# Swapping side chains in a nanobody against a bacterial M20/M25/M40 family peptidase

The target is a bacterial peptidase M20/M25/M40 family protein.

Target sequence: MSITLPHNWADDLGDLADFYRDLHQNPELSFQEHRTAGKIEEAIAPLGLEVTAGIGGTGVVAVLRNGSGPVIWLRADFDALPVQEQTGLPYASTVRATNPDGKDVPVMHACGHDMHVAALVGALRLLDQLKATWSGTVVAVFQPAEEVGGVRTR

Starting nanobody, numbered sequentially along the chain: QVQLVESGGGLVQAGGSLRLSCTASGRTSSLLAVAWFRQAPGKERDRVSAILWRPDVTWYHDSVKGRFTISRDNAKNTVYLQMNSLKPEDTAVYYCAAMTGFDGFEEEDFDYWGQGTQVTVSS

In silico complex, binder last:
């Protein structure tokens, strides 16, 4: 099987890089990810997916249906860690937040969850553009913490 | 946090039908997916069917495709398994299970379990 990439696919990479940098610069702790969840919803809104938001607080599920075939599940976590960023990047995080213990802590995507989110959004864009080449259903789970329906509260 | 109660099991002749129900209570807003598992005597517990809580995305084990239908009634927080054209090899204890986060679809990935309901199919 051969697949032809969509015309001007590189332009979409620029938008994804901006999206990634915005997420990186604005990290949120587990179950506080309201901005990040909103940005994910905005980024996938043009795709016309079946989206369910607010699952267990901030979780987002997006379904891309494309005829008969297998059901494939993809996951990207989007919580950040209480870590001070020391990378010197122009989009480095300077965000601080209150953790569940009530302490003020620095916040950073130190595990690369922001990159995973951007990659999953990019994958959904490509799969939507390439619908003529595949069939089945993709379930994308954007997960705000260890589990979408976690019972942890602030 | 989530409680699951199965019902609808029983004894039925081969070729017959049963409908199993799984009613969820508690923090049902956190549910991601619900699945039916079954365990025959002396066998491991196997996944039979699954449904995403919202929107409806369903999965069936090959041995039950075309015979079993999973569905959901949001108003009642209930998942159904309609089992048609039943065979003696469908005899098992059927368990309802639910997950609130996705790590996979194996038995160990489901956080909440019902008590099980016996289905016996006689020839």

Every structure and binding effect here is computed rather than measured.

## Trial 1: L32E+L52G

Against the target, L32E+L52G makes for a far worse predicted binder than the starting design, our first incumbent. The nanobody's Leu32 in CDR1 and Leu52 in CDR2 both rest against the target's Trp73, and after the swaps no reliable pose emerges. Glutamate brings a charge toward that aromatic ring and glycine removes a side chain entirely, so either could be responsible.

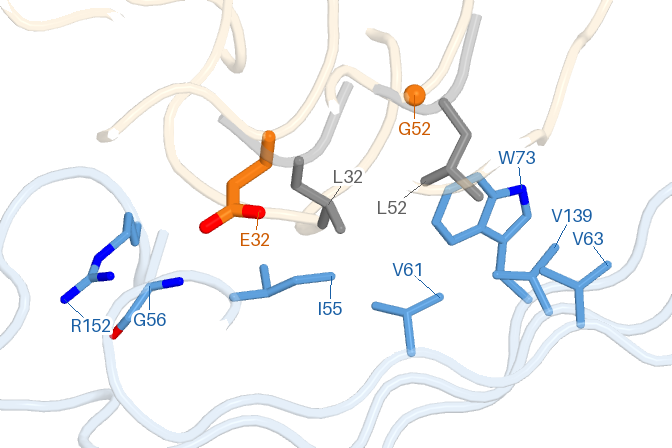
L32E+L52G near target Trp73, Val61 and Val139, with old side chains in gray, new ones in orange and target residues in blue. Throughout, dashed lines are the polar contacts of just the one model drawn; the text counts only contacts that most of the models share.

## Trial 2: L52K

The L52K variant, set against the incumbent, is predicted to bind far more weakly. This single swap is enough to leave the complex without a convincing pose. Lysine is long enough to replace leucine, but its charged tip is probably costly to bury beside the target's Trp73.

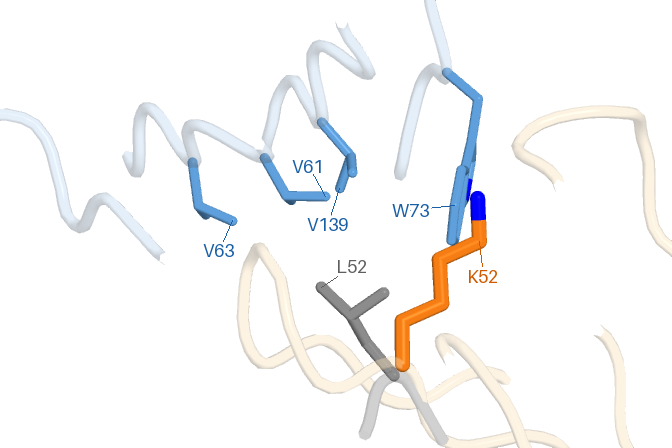
L52K laid onto the incumbent's pose, with target Val61, Val63, Trp73 and Val139.

## Trial 3: T100L+D103G

With T100L+D103G included, the binder is expected to fall far short of the incumbent. In CDR3, Thr100 has no steady contact, while Asp103 forms a salt bridge with the target's Arg75. The variant has no dependable pose. Glycine cannot make that bridge and may loosen the loop, though the added leucine could also contribute.

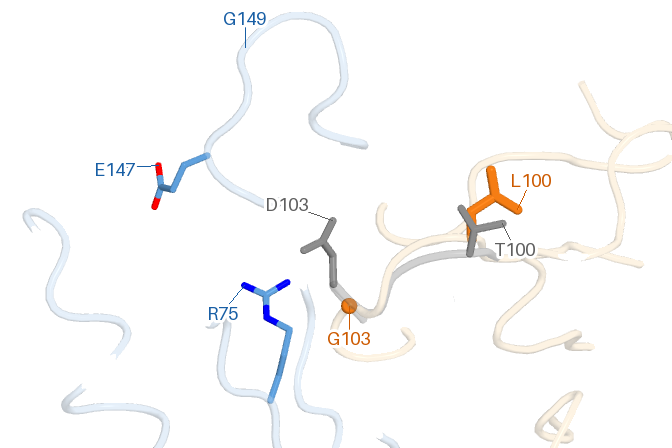
T100L+D103G with target Arg75, Glu147 and Gly149.

## Trial 4: S30R+P55V

S30R+P55V makes for a worse binder in the predictions. In CDR1, Ser30 only grazes the target's Ile55 and Gly56, whereas Arg30 lies against its Phe31 and Gly56. In CDR2, Val55 trades proline's contacts with target Glu50 and Val63 for Thr52 and Val61.

The binder's Arg54 also reaches target Ile55, and Asp103 gains a salt bridge to target Arg152. These gains leave the decline unexplained, although losing proline's backbone rigidity may play a part.

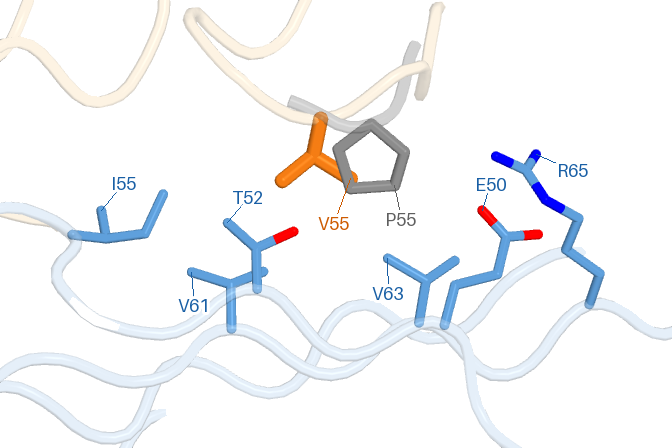
P55V with target Glu50, Thr52, Val61 and Val63.

## Trial 5: L31V+L52D

Set against the incumbent, L31V+L52D is a far weaker predicted binder, with no credible pose. The nanobody's Leu31 in CDR1 merely brushes the target's Ile55, so shortening it looks like the milder change. Aspartate at 52 is the likelier cause: as with lysine, a charge replaces the hydrophobic contact with target Trp73.

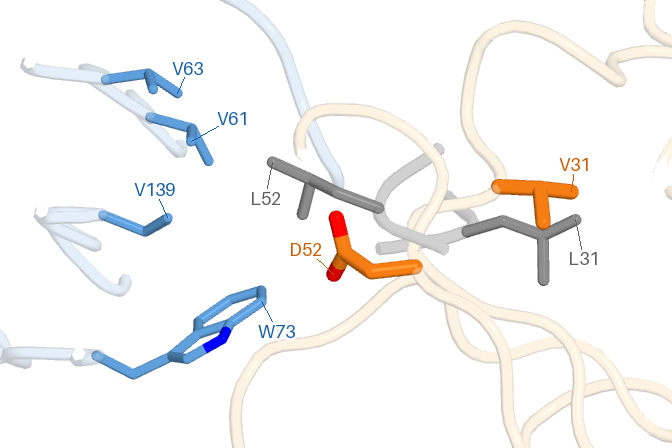
L31V+L52D with target Val61, Val63, Trp73 and Val139.

## Trial 6: R54K+D103G

As long as R54K+D103G is included, the binder is predicted to underperform the incumbent badly, and its position on the target becomes uncertain. Arg54 in CDR2 leans on the target's Thr52, and lysine preserves its charge and much of its reach. Suspicion therefore falls on D103G, which again removes the salt bridge to target Arg75.

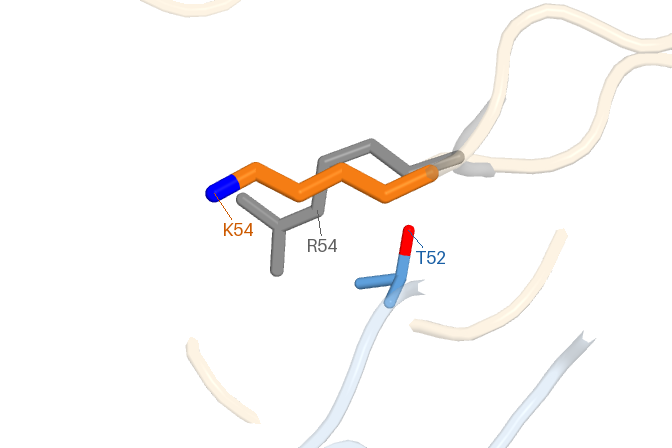
R54K beside target Thr52.

## Trial 7: P55L+D103G

Against the target, P55L+D103G yields a far worse modelled binder. Leucine replaces the proline that touches target Glu50 and Val63, but without a trustworthy pose its fit cannot be judged. D103G has now accompanied the same collapse with different partners, which implicates it strongly even though it has not been tested alone.

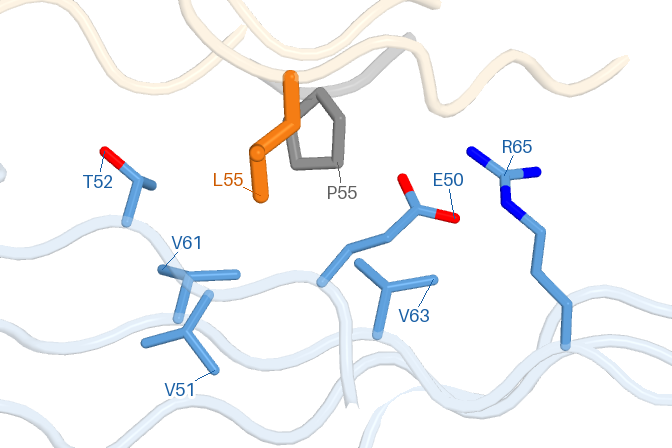
P55L with target Glu50, Thr52, Val61 and Val63.

## Trial 8: F105V

The F105V variant is computed to bind far more weakly than the incumbent. Phe105 in CDR3 sits against the target's Trp73, and with valine there the nanobody finds no settled pose. Valine is still hydrophobic, so the loss suggests that this contact needs the reach or broad face of a ring.

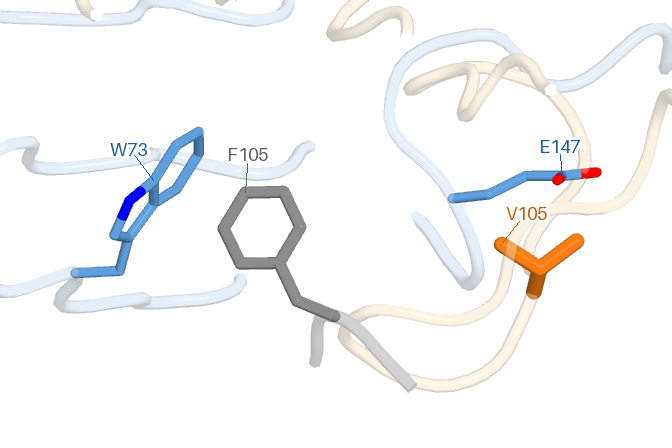
F105V laid onto the incumbent's pose, with target Trp73 and Glu147.

## Trial 9: T58R

With T58R in place, the binder is expected to underperform the incumbent. At this CDR2 position, threonine and arginine both just skim the target's Val71. Elsewhere, the binder's Pro55 picks up target Val61, while Asp103 gains a salt bridge and Asp109 a backbone hydrogen bond, both with target Arg152. The contacts do not account for the drop.

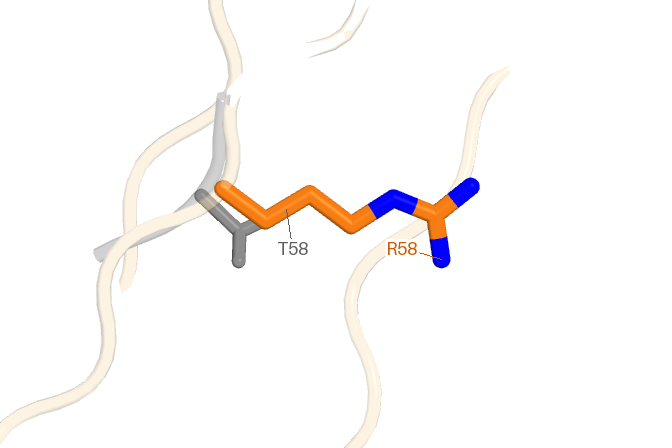
T58R, with no target residue close enough to be drawn.

## Trial 10: L52V

L52V makes for a worse predicted binder. Valine still touches the target's Trp73, though the binder's Pro55 loses contact with target Glu50. Unlike the variants with glycine or a charge here, this one keeps a pose. Position 52 seems to need a hydrophobic side chain, and leucine's extra length probably fills the space better.

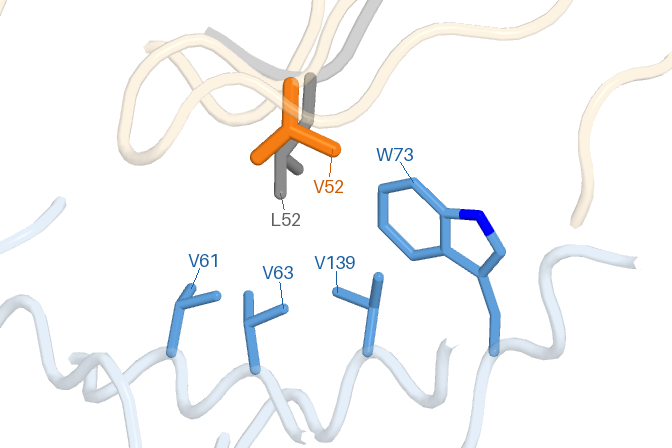
L52V with target Val61, Val63, Trp73 and Val139.

## Trial 11: R54H+D56E

The R54H+D56E variant is about equivalent to the incumbent in predicted binding, so it is not carried forward. In CDR2, His54 takes over arginine's contact with the target's Thr52, and Glu56 keeps aspartate's backbone hydrogen bond with target Arg65. The binder's Leu52 also reaches target Val139. A bond made through the backbone can plausibly survive a modest change of side chain.

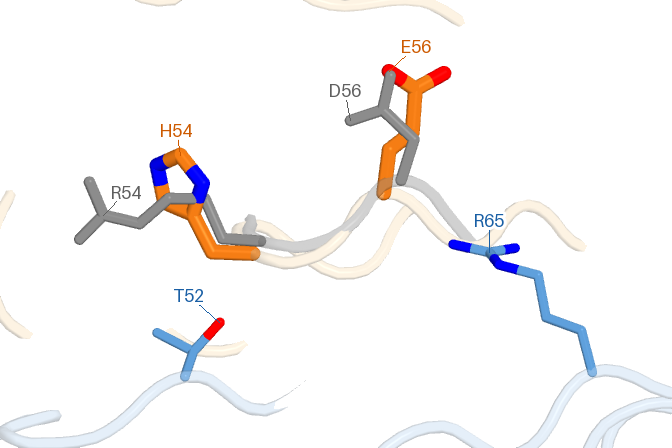
R54H+D56E with target Thr52 and Arg65.

## Trial 12: P55F+T100S

Carrying P55F+T100S, the binder is predicted to outbind the incumbent, and this variant takes its place. Phe55 keeps proline's contacts with the target's Glu50 and Val63 and spreads onto Val51, Thr52 and Val61. A broad ring seems well suited to this valine-rich stretch of strands.

Ser100 hydrogen-bonds to the backbone of target Arg152, where threonine had no steady partner. That arginine also gains a backbone hydrogen bond with the binder's Gly101 and a salt bridge with Asp111, while target Val139 exchanges the binder's Val57 for Leu52. Both swaps add contacts, so neither can claim the gain alone.

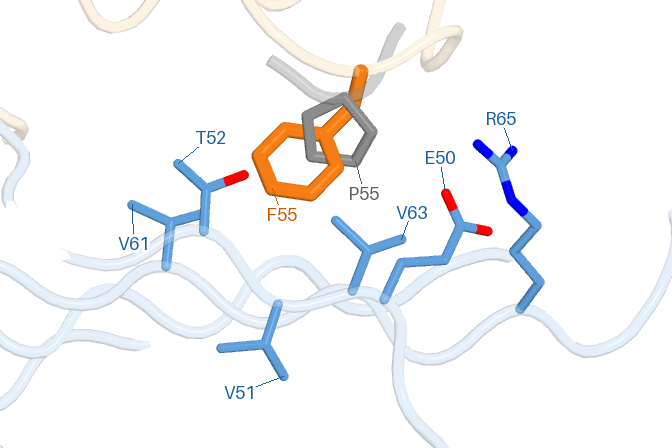
P55F with target Glu50, Val51, Thr52, Val61 and Val63.

## Trial 13: G101L

Against the target, G101L makes for a better predicted binder, and it joins P55F+T100S in the incumbent. Gly101 in CDR3 offered a backbone hydrogen bond to target Arg152. Leucine instead nestles against the target's Gly56, Gln143 and Pro144, probably covering surface that glycine left bare.

The pose shifts too. The binder's Ser30 makes a backbone-to-backbone hydrogen bond with target Gly56, Leu32 reaches target Ile55 and Phe102 reaches target Val141, while Val57 leaves target Thr137. Some of the benefit may come from this reseating.

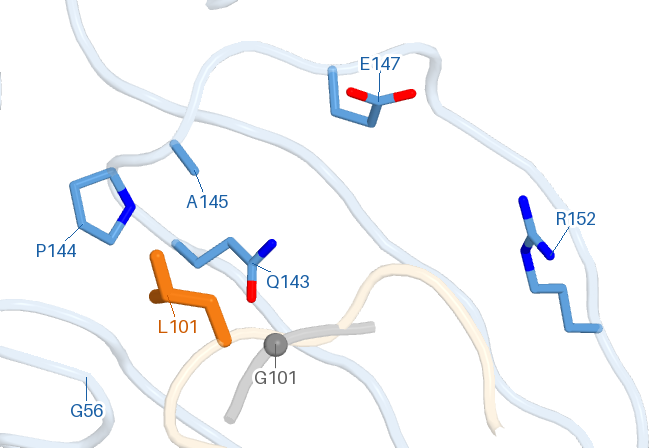
G101L with target Gly56, Gln143, Pro144 and Arg152.

## Trial 14: D103E

Set against the incumbent, D103E is an essentially equivalent binder in the predictions and is not kept. Glutamate preserves the salt bridge to the target's Arg75. It also avoids aspartate's close approach to the like-charged target Glu147, with no evident benefit. Taken with the glycine variants, this suggests that the negative charge matters more than the exact length.

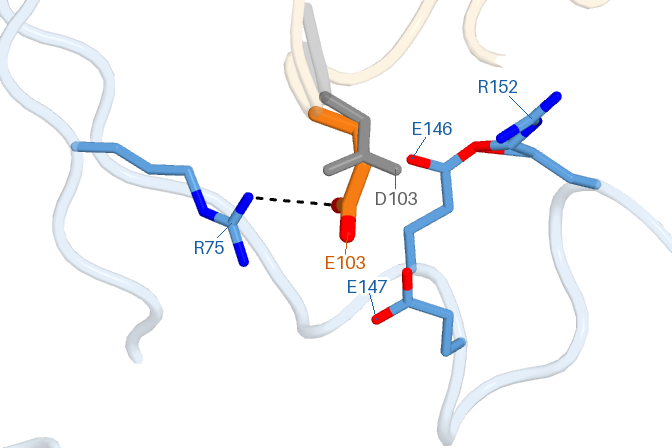
D103E with target Arg75, Glu146, Glu147 and Arg152.

## Trial 15: F55T+F102Y

As long as F55T+F102Y is included, the binder is expected to trail the incumbent by a wide margin. Thr55 hardly reaches the target's Thr52, giving up the ring's contacts with Glu50, Val61 and Val63. In CDR3, Phe102 lay against target Trp73, Arg75 and Val141 and made backbone hydrogen bonds with Arg75 and Gln143. Tyr102 replaces all of this with a hydrogen bond to the backbone of target Gly56.

The binder's Asp56 also loses its bond to target Arg65, and Leu101 leaves target Gly56. Threonine may be too small, or tyrosine's hydroxyl hard to accommodate, and this trial cannot separate the two.

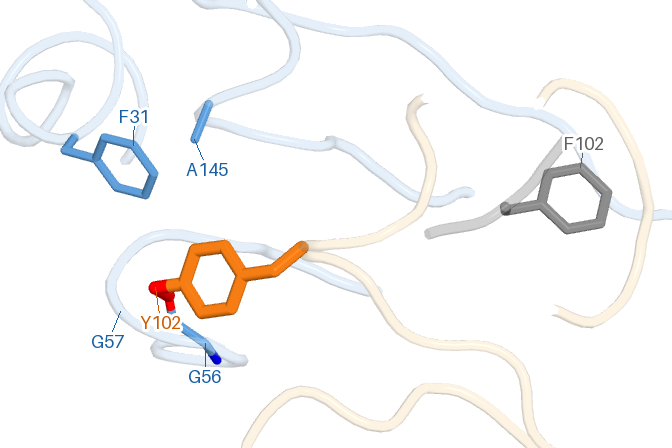
F102Y, with the old binder laid onto the new pose, near target Phe31, Gly56, Gly57 and Ala145.

## Trial 16: R54N

R54N leaves predicted binding about unchanged, and the incumbent stays. Asparagine touches the target's Thr52 just as arginine does. Together with the histidine variant, this suggests that the contact needs neither a positive charge nor a long side chain.

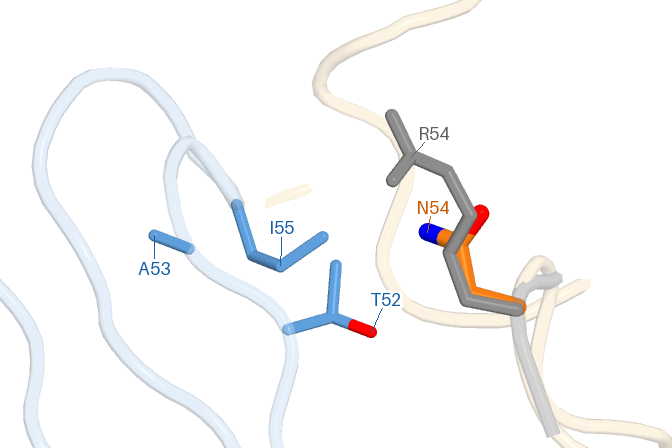
R54N with target Thr52, Ala53 and Ile55.

## The final design

The best design carries P55F+T100S+G101L. It is predicted to bind far better than the starting nanobody, with a confidently modelled interface.

Final sequence: QVQLVESGGGLVQAGGSLRLSCTASGRTSSLLAVAWFRQAPGKERDRVSAILWRFDVTWYHDSVKGRFTISRDNAKNTVYLQMNSLKPEDTAVYYCAAMSLFDGFEEEDFDYWGQGTQVTVSS

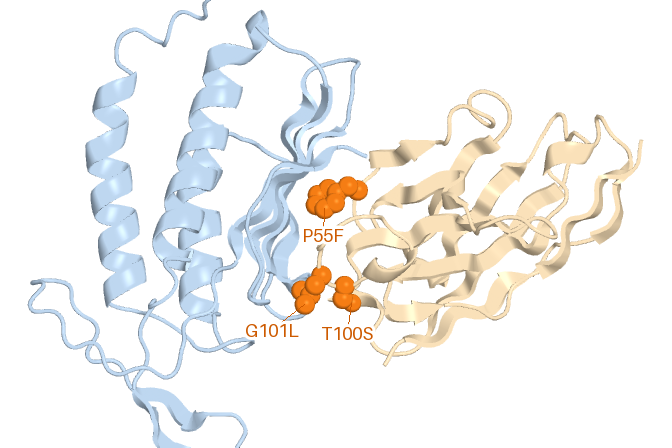
The final complex, with the target in pale blue, the binder in pale orange and the side chains that differ from the start as orange spheres.

## What this target wants from a binder

The predictions favor hydrophobic cover for the target's Trp73, supplied by the binder's Leu32, Leu52, Phe102 and Phe105. Single swaps support leucine at 52 and phenylalanine at 105, while the evidence at 32 and 102 comes from paired swaps.

Around that core, they favor a leucine at binder position 101 against target Gly56, Gln143 and Pro144, and an aspartate or glutamate at 103 to pair with target Arg75. The best design also lays a phenylalanine at 55 across target Val61 and Val63, though it arrives together with Ser100. Position 54 accepts several polar side chains, and 56 appears to accept either acid.

The predictions disfavor a charge at 52, shrinking 52 or 105 to valine, arginine at 58 and, by inference, glycine at 103. Extra contacts with target Arg152 are a poor guide, since they appear in both better and worse variants.